Substitutions in an antibody Fv against a Roseovarius DUF6950 domain-containing protein

The site on this target, a DUF6950 domain-containing protein from Roseovarius, poses a problem of mixed chemistry. Its helices, strands and loops present nonpolar side chains alongside charged ones, so a binder must cover a greasy surface while compensating any charges it removes from water. All structures and outcomes here are computed, and the ranking of variants reflects predicted interfaces, not measured affinities.

Target sequence: MTDRALLLRQFLDARRTATFRPGLLDCALFAADWIAELTGVDPAASWRGKYRSLEEGRDLLAADGFASPAEVLTSILVKNAGWMQAQTGDVAVLIEADEEAMGIVGGGHIHVLRPMRGLGAVPLDRAIRIYRP

Starting Fv: VH: EVQLVQSGAEVKKPGSSVKVSCKASGYNFDFHIIHWVRQAPGQGLEWIGEIAPLVDRAKYNQKFKDRATLTVDKSTSTAYMELSSLRSEDTAVYYCAREIVRGYSHVLGVWGQGTLVTVSS VL: DIQMTQSPSSVSASVGDRVTITCKASQSIYNYLAWYQQKPGKSPKLLIYKVGNLESGVPSRFSDSGSGTDFTLTISSLQPEDFATYFCQQTYSSPWTFGGGTKVEIK

The two are predicted to dock like this:
Amino acid sequence: MTDRALLLRQFLDARRTATFRPGLLDCALFAADWIAELTGVDPAASWRGKYRSLEEGRDLLAADGFASPAEVLTSILVKNAGWMQAQTGDVAVLIEADEEAMGIVGGGHIHVLRPMRGLGAVPLDRAIRIYRP
Amino acid sequence: EVQLVQSGAEVKKPGSSVKVSCKASGYNFDFHIIHWVRQAPGQGLEWIGEIAPLVDRAKYNQKFKDRATLTVDKSTSTAYMELSSLRSEDTAVYYCAREIVRGYSHVLGVWGQGTLVTVSS
Amino acid sequence: DIQMTQSPSSVSASVGDRVTITCKASQSIYNYLAWYQQKPGKSPKLLIYKVGNLESGVPSRFSDSGSGTDFTLTISSLQPEDFATYFCQQTYSSPWTFGGGTKVEIK
């Protein structure tokens, strides 16, 4: 198991029973936590804990000139191509139920934290864009 | 107003190094990637690399990875590109550019004025 | 690396003409394409991104089309200020590559 794969396993195991809570742990903060694990820098430090709904979170980001949490996180990452070139630990952007979501690539899937179902996995080909932290 | 202001023109001898600066203003420097692109006289545009200031990570065009170094100074909102082992074919205008994200497309929305680097004996 | 082949290398046209510039990718880039305008002695300026999306302040006479590997920039009615070199860029995969450019000259 590569160092990156081991780190991701530990990261996911720690969040197996996590509850989706906007502003404390949501799909964007899930991705932000992983970026911080790999880089030592929390890209969400300015917004973490400052909103209680996803709509309120988007309003906070709009005041800072960002259209979405995905735009923030993808604006700070060097880029890779589409899902066919993805590697374990990459950050993926996808659309679920007409809403953008962010997840982490691992085991041929994208690990995504969801409002009702918690931590789950979707096929890798659901990614519209891939970023390498 | 978003601006990128680059250091002045340089004349260098083969085998030396050059370090071009790019001072950013009017936006949150940490949250936007800076790209470096060069244009030899009468030629097209060639991507050198990109650097993400917040996480301090760079990615390079393989053509340049052994000679180019991208750095940032977040305290002064300044990006740097250093190119070593200069050759005459490195004579070009060097641009920094700020990436903007539009619908997951990453494009170069704001460009510096360019820095002419001339490599001659 | 994704090669971007741009044609023609130059075009001479009159004010009011329709000008078409093509850009071909060596593999699919879906719609991740940008177009830039560069006037002599100036840095490039973004015109259009992600096929069909004009950057703010760009005149509506500029448009583009295409997907996959074949793309077109169109200037519907050429104006004197459109005398410039135009570049496409794929924004799909690193390294980020540009077309060779098309110089638009006014007759």

The prefixes H: and L: mark the binder's heavy and light chains, and target residues have no prefix. Numbering is sequential along each chain. Each round alters the template, meaning the best design so far, which is replaced only when a variant ranks above it.

Round 1 makes H:L54K, and judged against the template, the predicted hold on the target is far looser. In CDR-H2, H:L54 lies against V41, P43 and I76, whereas the lysine variant has no reliable bound model. Placing a charge in this nonpolar patch is probably costly.

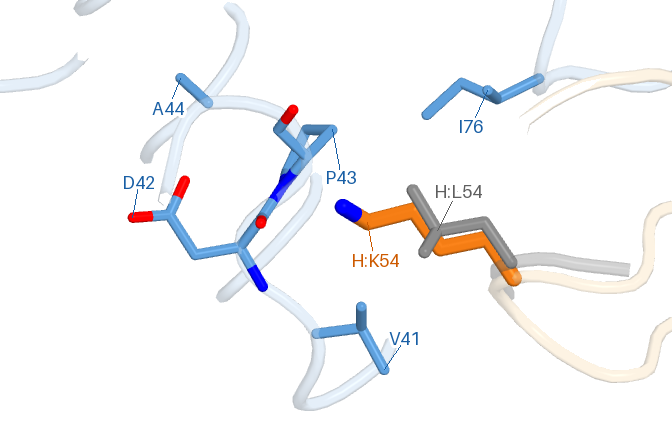
H:L54K overlaid on the template's pose near V41, P43 and I76, with the old side chain gray, the new one orange and target residues blue. Dashes in these pictures mark polar contacts in a single prediction; a bond that most other predictions lack is treated as absent in the text.

Bearing H:V55A in round 2, the binder is predicted to bind much less strongly. H:V55 rests on T39, and with alanine the complex cannot be modelled with confidence. The shorter side chain may fail to reach that helical residue.

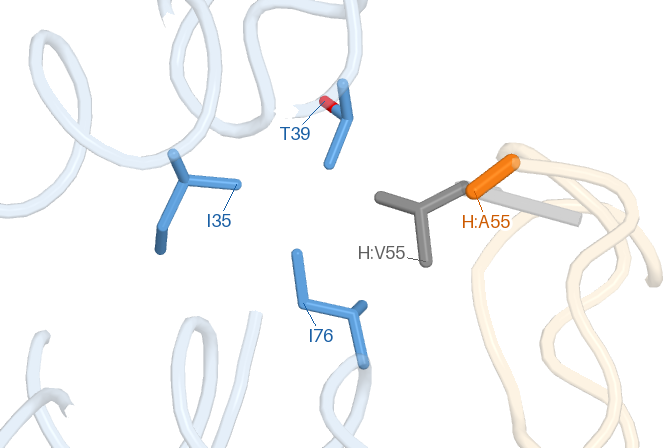
H:V55A overlaid on the template's pose near I35, T39 and I76.

Round 3 pairs H:L54V with H:Y104L, and the modelled variant is seemingly a far weaker binder. The template's leucine covers the V41 patch, while H:Y104 in CDR-H3 only grazes I128, R129 and Y131. The variant's placement is uncertain, and the two effects cannot be separated.

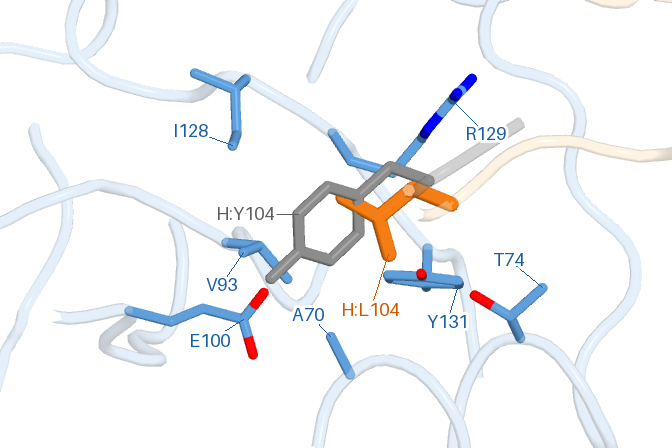
H:Y104L with nearby target residues, including I128, R129 and Y131.

Round 4 combines H:L54V with L:W96E, and the prediction is much worse binding. L:W96 has no consistent target contact at this stage, and the variant yields no dependable complex. A valine too short to span V41, P43 and I76 would explain both this round and round 3, but it is not tested alone.

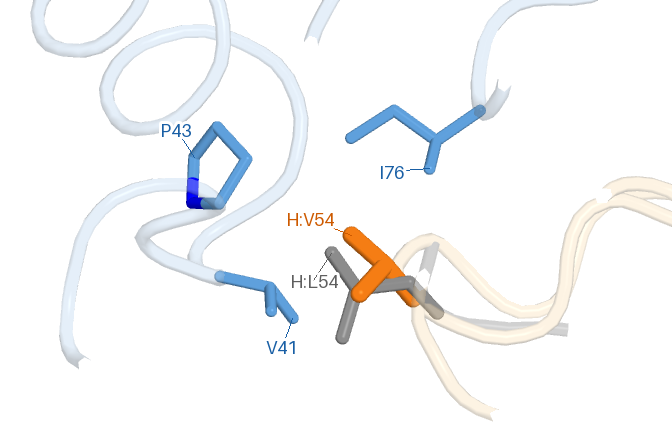
H:L54V beside V41, P43 and I76.

In round 5, H:E50R is predicted to leave the Fv a far poorer binder. H:E50 sits against V78, but no convincing arrangement emerges with arginine. A longer, positive side chain plausibly crowds this spot or repels neighbouring K79.

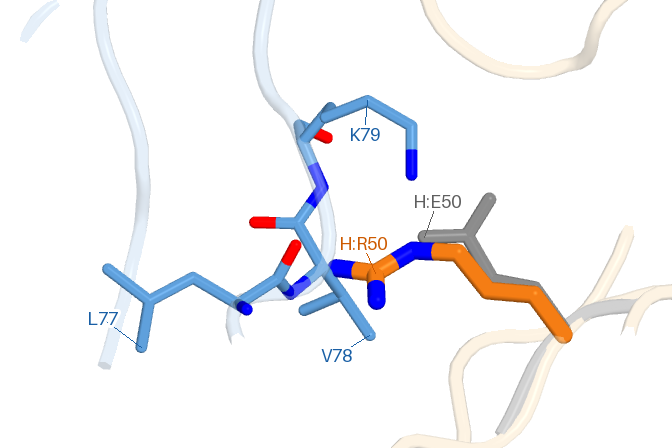
H:E50R overlaid on the template's pose near L77, V78 and K79.

With H:D30H in round 6, the computed complex is likely far looser than the template's. H:D30 in CDR-H1 merely brushes I76, and the histidine variant cannot be placed reliably. So marginal a contact does not explain the loss.

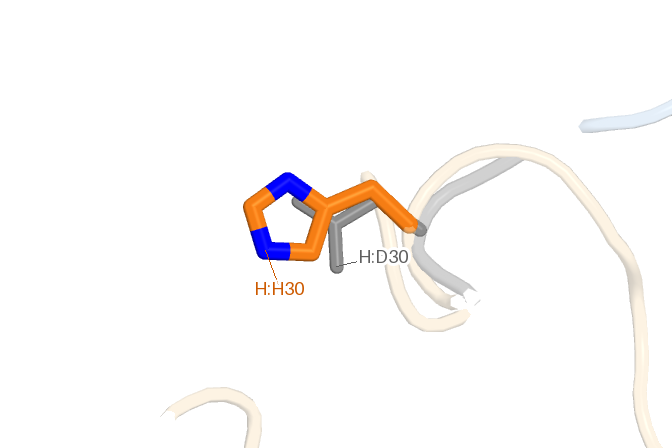
H:D30H overlaid on the template's pose, with no target residue close enough to draw.

Round 7 introduces H:F31L and H:E50S, and the predicted hold is far looser than the template's. H:F31 nestles among W47, F66, V72 and I76, and H:E50 meets V78. The variant has no trustworthy bound model. Both replacements are smaller and may leave gaps, though neither can be blamed individually.

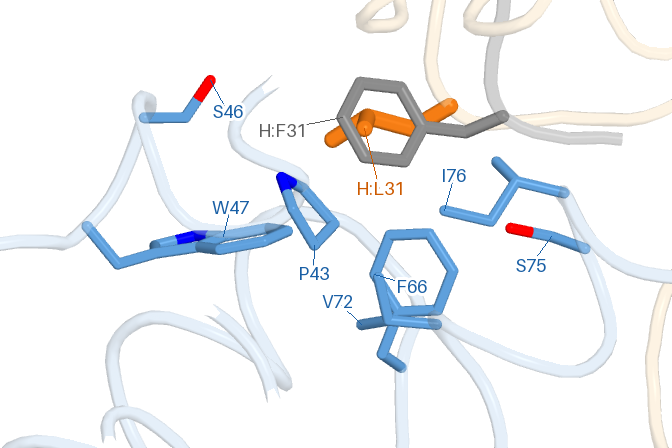
H:F31L with surrounding target residues, including W47, F66, V72 and I76.

Bearing L:S94D in round 8, the binder is expected to bind more strongly. The CDR-L3 serine makes no lasting contact, while the aspartate just reaches K79. Opposite charges attract without close packing, which may account for the gain. This variant becomes the template.

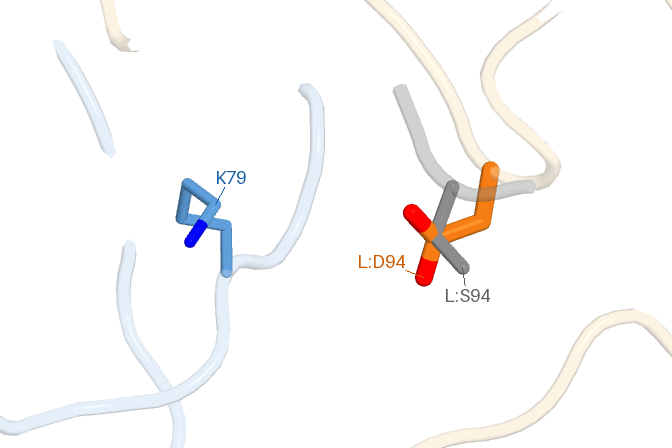
L:S94D beside K79.

Round 9 joins H:E50Y and H:E99W, giving what the model suggests is a much weaker binder. Both glutamates form salt bridges with K79 in the current template, and H:E50 also touches V78. The variant finds no credible pose, probably because bulky neutral rings cannot offset the lysine's charge. Their separate costs are unknown.

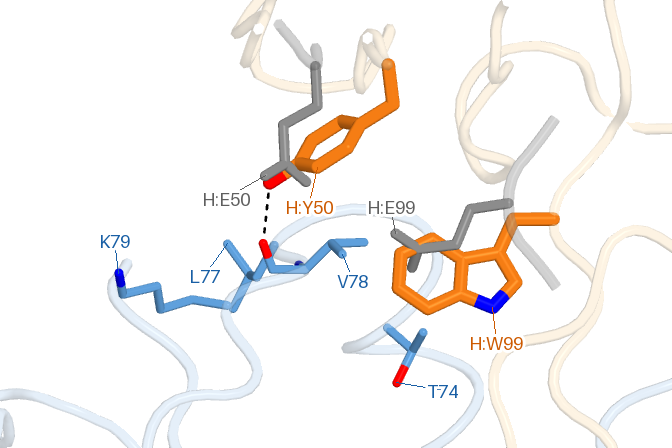
H:E99W and H:E50Y near T74, L77, V78 and K79.

Round 10 makes H:A52G and H:V107A, and the prediction is better binding. Position H:52 skims I76 and V78 before and after, and H:107 has no regular target contact in either form. Elsewhere, the H:F31 backbone gains a hydrogen bond to S75, and H:Y104 leaves I128 for A70 and E71. The smaller residues may let the loops settle differently, but neither can take the credit alone. Both are carried forward.

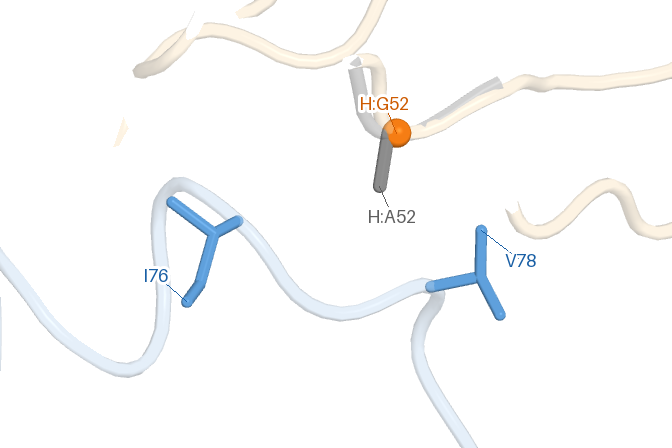
H:A52G beside I76 and V78.

In round 11, H:K59Y is predicted to leave binding about unchanged. The lysine lies on V78 and hydrogen-bonds to the K79 backbone, while the tyrosine both leans on and hydrogen-bonds to K79. Hydrogen bonds appear from the H:G103 backbone to E71 and from L:S93 to Q85, but H:E50 and H:E99 lose their salt bridges to K79. Gains and losses seem to cancel, and the template stays.

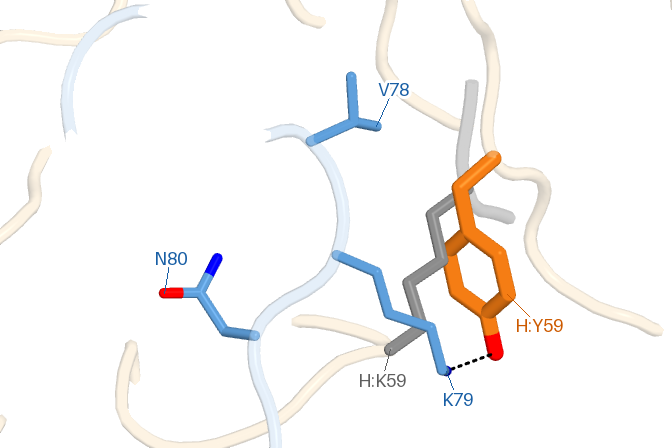
H:K59Y near V78, K79 and N80.

With H:E99D and L:Y32W in round 12, the modelled complex is likely looser than the template's. The aspartate, one methylene shorter, loses the salt bridge to K79, and the tryptophan only grazes R129, where the tyrosine sits closely. H:Y104 also parts from E71, T74 and E100. Either substitution could be responsible, and new backbone hydrogen bonds elsewhere apparently do not compensate.

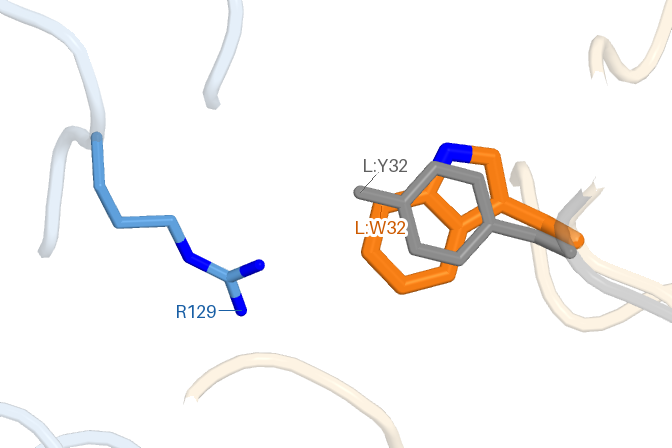
L:Y32W beside R129, with the template overlaid on the variant's pose.

Round 13 introduces H:S105T and L:W96L, and the predicted hold is neither appreciably firmer nor looser. Position H:105 exchanges a glancing contact with R129 for one with K79. L:W96 by now rests against K79, a contact that leucine gives up. The H:E50 salt bridge and the contacts of H:H106 with Y131 also go, while L:Y92 meets A81. These changes do not readily explain the even result, and neither substitution is kept.

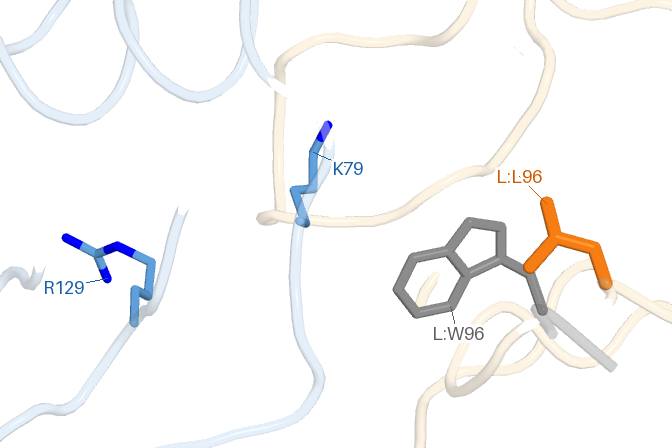
L:W96L near K79 and R129.

Bearing H:I51G in round 14, the binder is predicted to bind far less strongly. H:I51 has only slight contact with V78, yet the glycine variant cannot be positioned with confidence. The isoleucine may instead brace CDR-H2 from within the Fv.

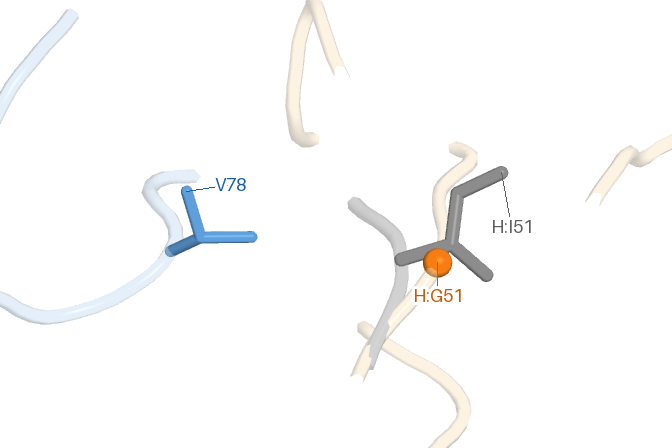
H:I51G overlaid on the template's pose near V78.

Round 15 makes L:Y32F, and the modelled variant is seemingly a stronger binder. Either ring lies against R129, so the hydroxyl appears dispensable at this CDR-L1 position. H:R57 gains contact with V78, and H:K59 settles on K79 and hydrogen-bonds to N80, while H:F31 and H:I33 release S75. The benefit may come from this wider adjustment. The variant becomes the template.

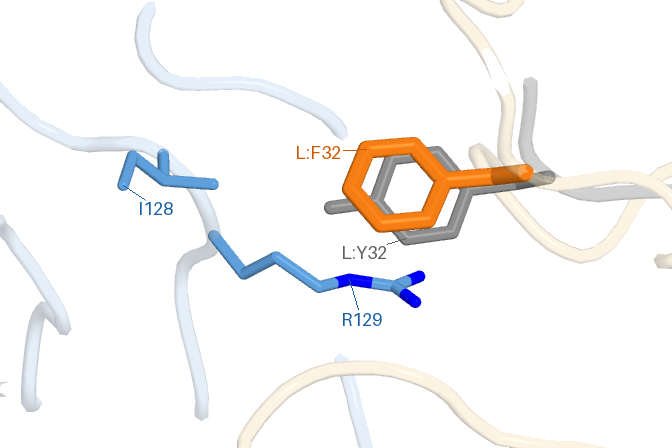
L:Y32F beside I128 and R129.

Round 16 combines H:Y104G with L:W96F, and the prediction is much worse binding. H:Y104 now fits against V93, E100, I128 and R129, whereas glycine offers only a backbone hydrogen bond to R129. Phenylalanine at L:96 preserves the contact with K79, though H:K59 loses its packing there and its bond to N80. Removal of the tyrosine ring is the likelier cause, but the pairing does not isolate it.

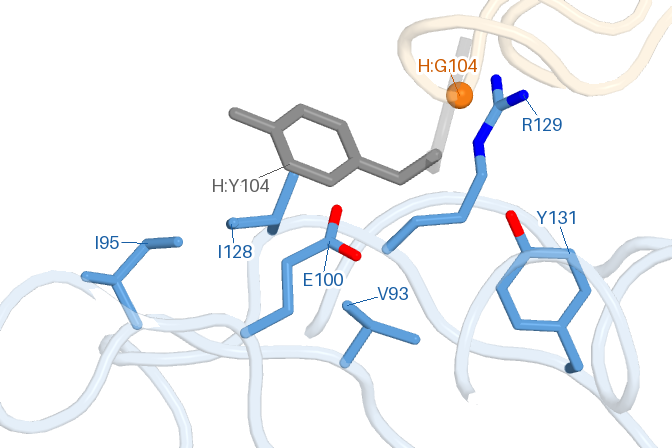
H:Y104G with surrounding target residues, including V93, E100, I128 and R129.

In round 17, H:V101Q is predicted to leave the Fv a far poorer binder. The valine touches S75, while glutamine extends to E71 and T74 as well and hydrogen-bonds to the T74 backbone. However, H:E50 loses its hydrogen bond to the K79 backbone, and H:R57 and H:K59 lose their packing against V78 and K79, respectively. The longer polar side chain may gain local contacts at the price of unseating CDR-H2.

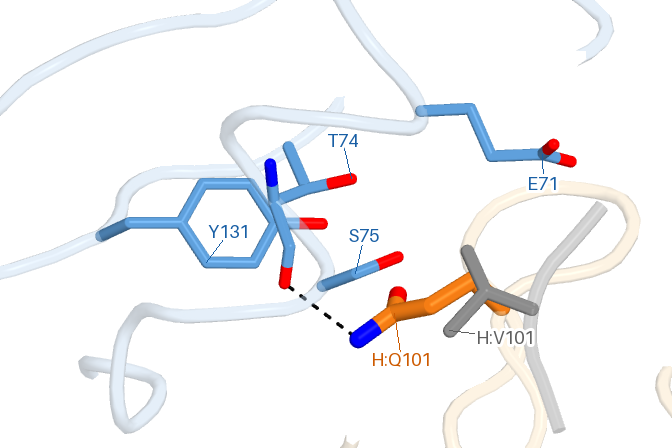
H:V101Q near E71, T74, S75 and Y131.

The best design overall is the round 15 variant, carrying H:A52G, H:V107A, L:Y32F and L:S94D. It ranks far above the start in predicted binding, and its interface is modelled with confidence.

Final Fv: VH: EVQLVQSGAEVKKPGSSVKVSCKASGYNFDFHIIHWVRQAPGQGLEWIGEIGPLVDRAKYNQKFKDRATLTVDKSTSTAYMELSSLRSEDTAVYYCAREIVRGYSHALGVWGQGTLVTVSS VL: DIQMTQSPSSVSASVGDRVTITCKASQSIYNFLAWYQQKPGKSPKLLIYKVGNLESGVPSRFSDSGSGTDFTLTISSLQPEDFATYFCQQTYSDPWTFGGGTKVEIK

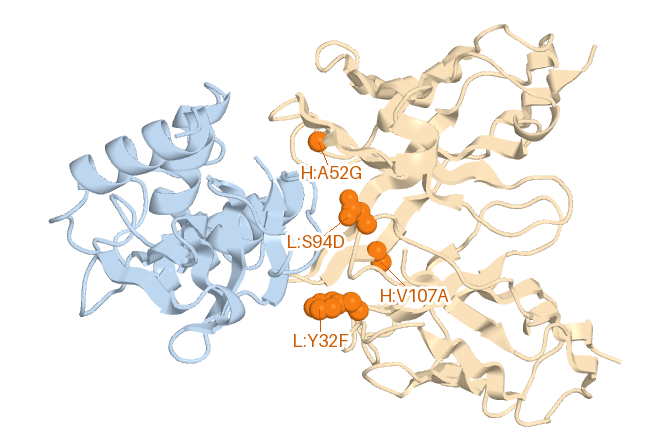
The whole final complex, with the target pale blue, the binder pale orange and the side chains that differ from the start as orange spheres.

The predictions favor nonpolar cover for the surface around I76, with an aromatic ring at H:31 against W47 and F66, leucine at H:54 against V41 and P43, and valine at H:55 against T39. Around K79 they favor negative charge, supplied by glutamates long enough to form salt bridges at H:50 and H:99 and by a more peripheral aspartate at L:94. Along the strand bearing R129 they favor rings, with phenylalanine at L:32, tyrosine at H:104, and the unvaried H:H106 bonding to Y131. The preferences at H:31, H:99 and H:104 rest on paired substitutions, as does the benefit of small residues at H:52 and H:107.

The predictions tolerate tyrosine at H:59 but disfavor positive charge at H:50 or H:54, trimming H:I51 or H:V55, histidine at H:30 and glutamine at H:101. They also suggest judging a substitution across the whole interface, since added contacts at one position can accompany a poorer fit overall.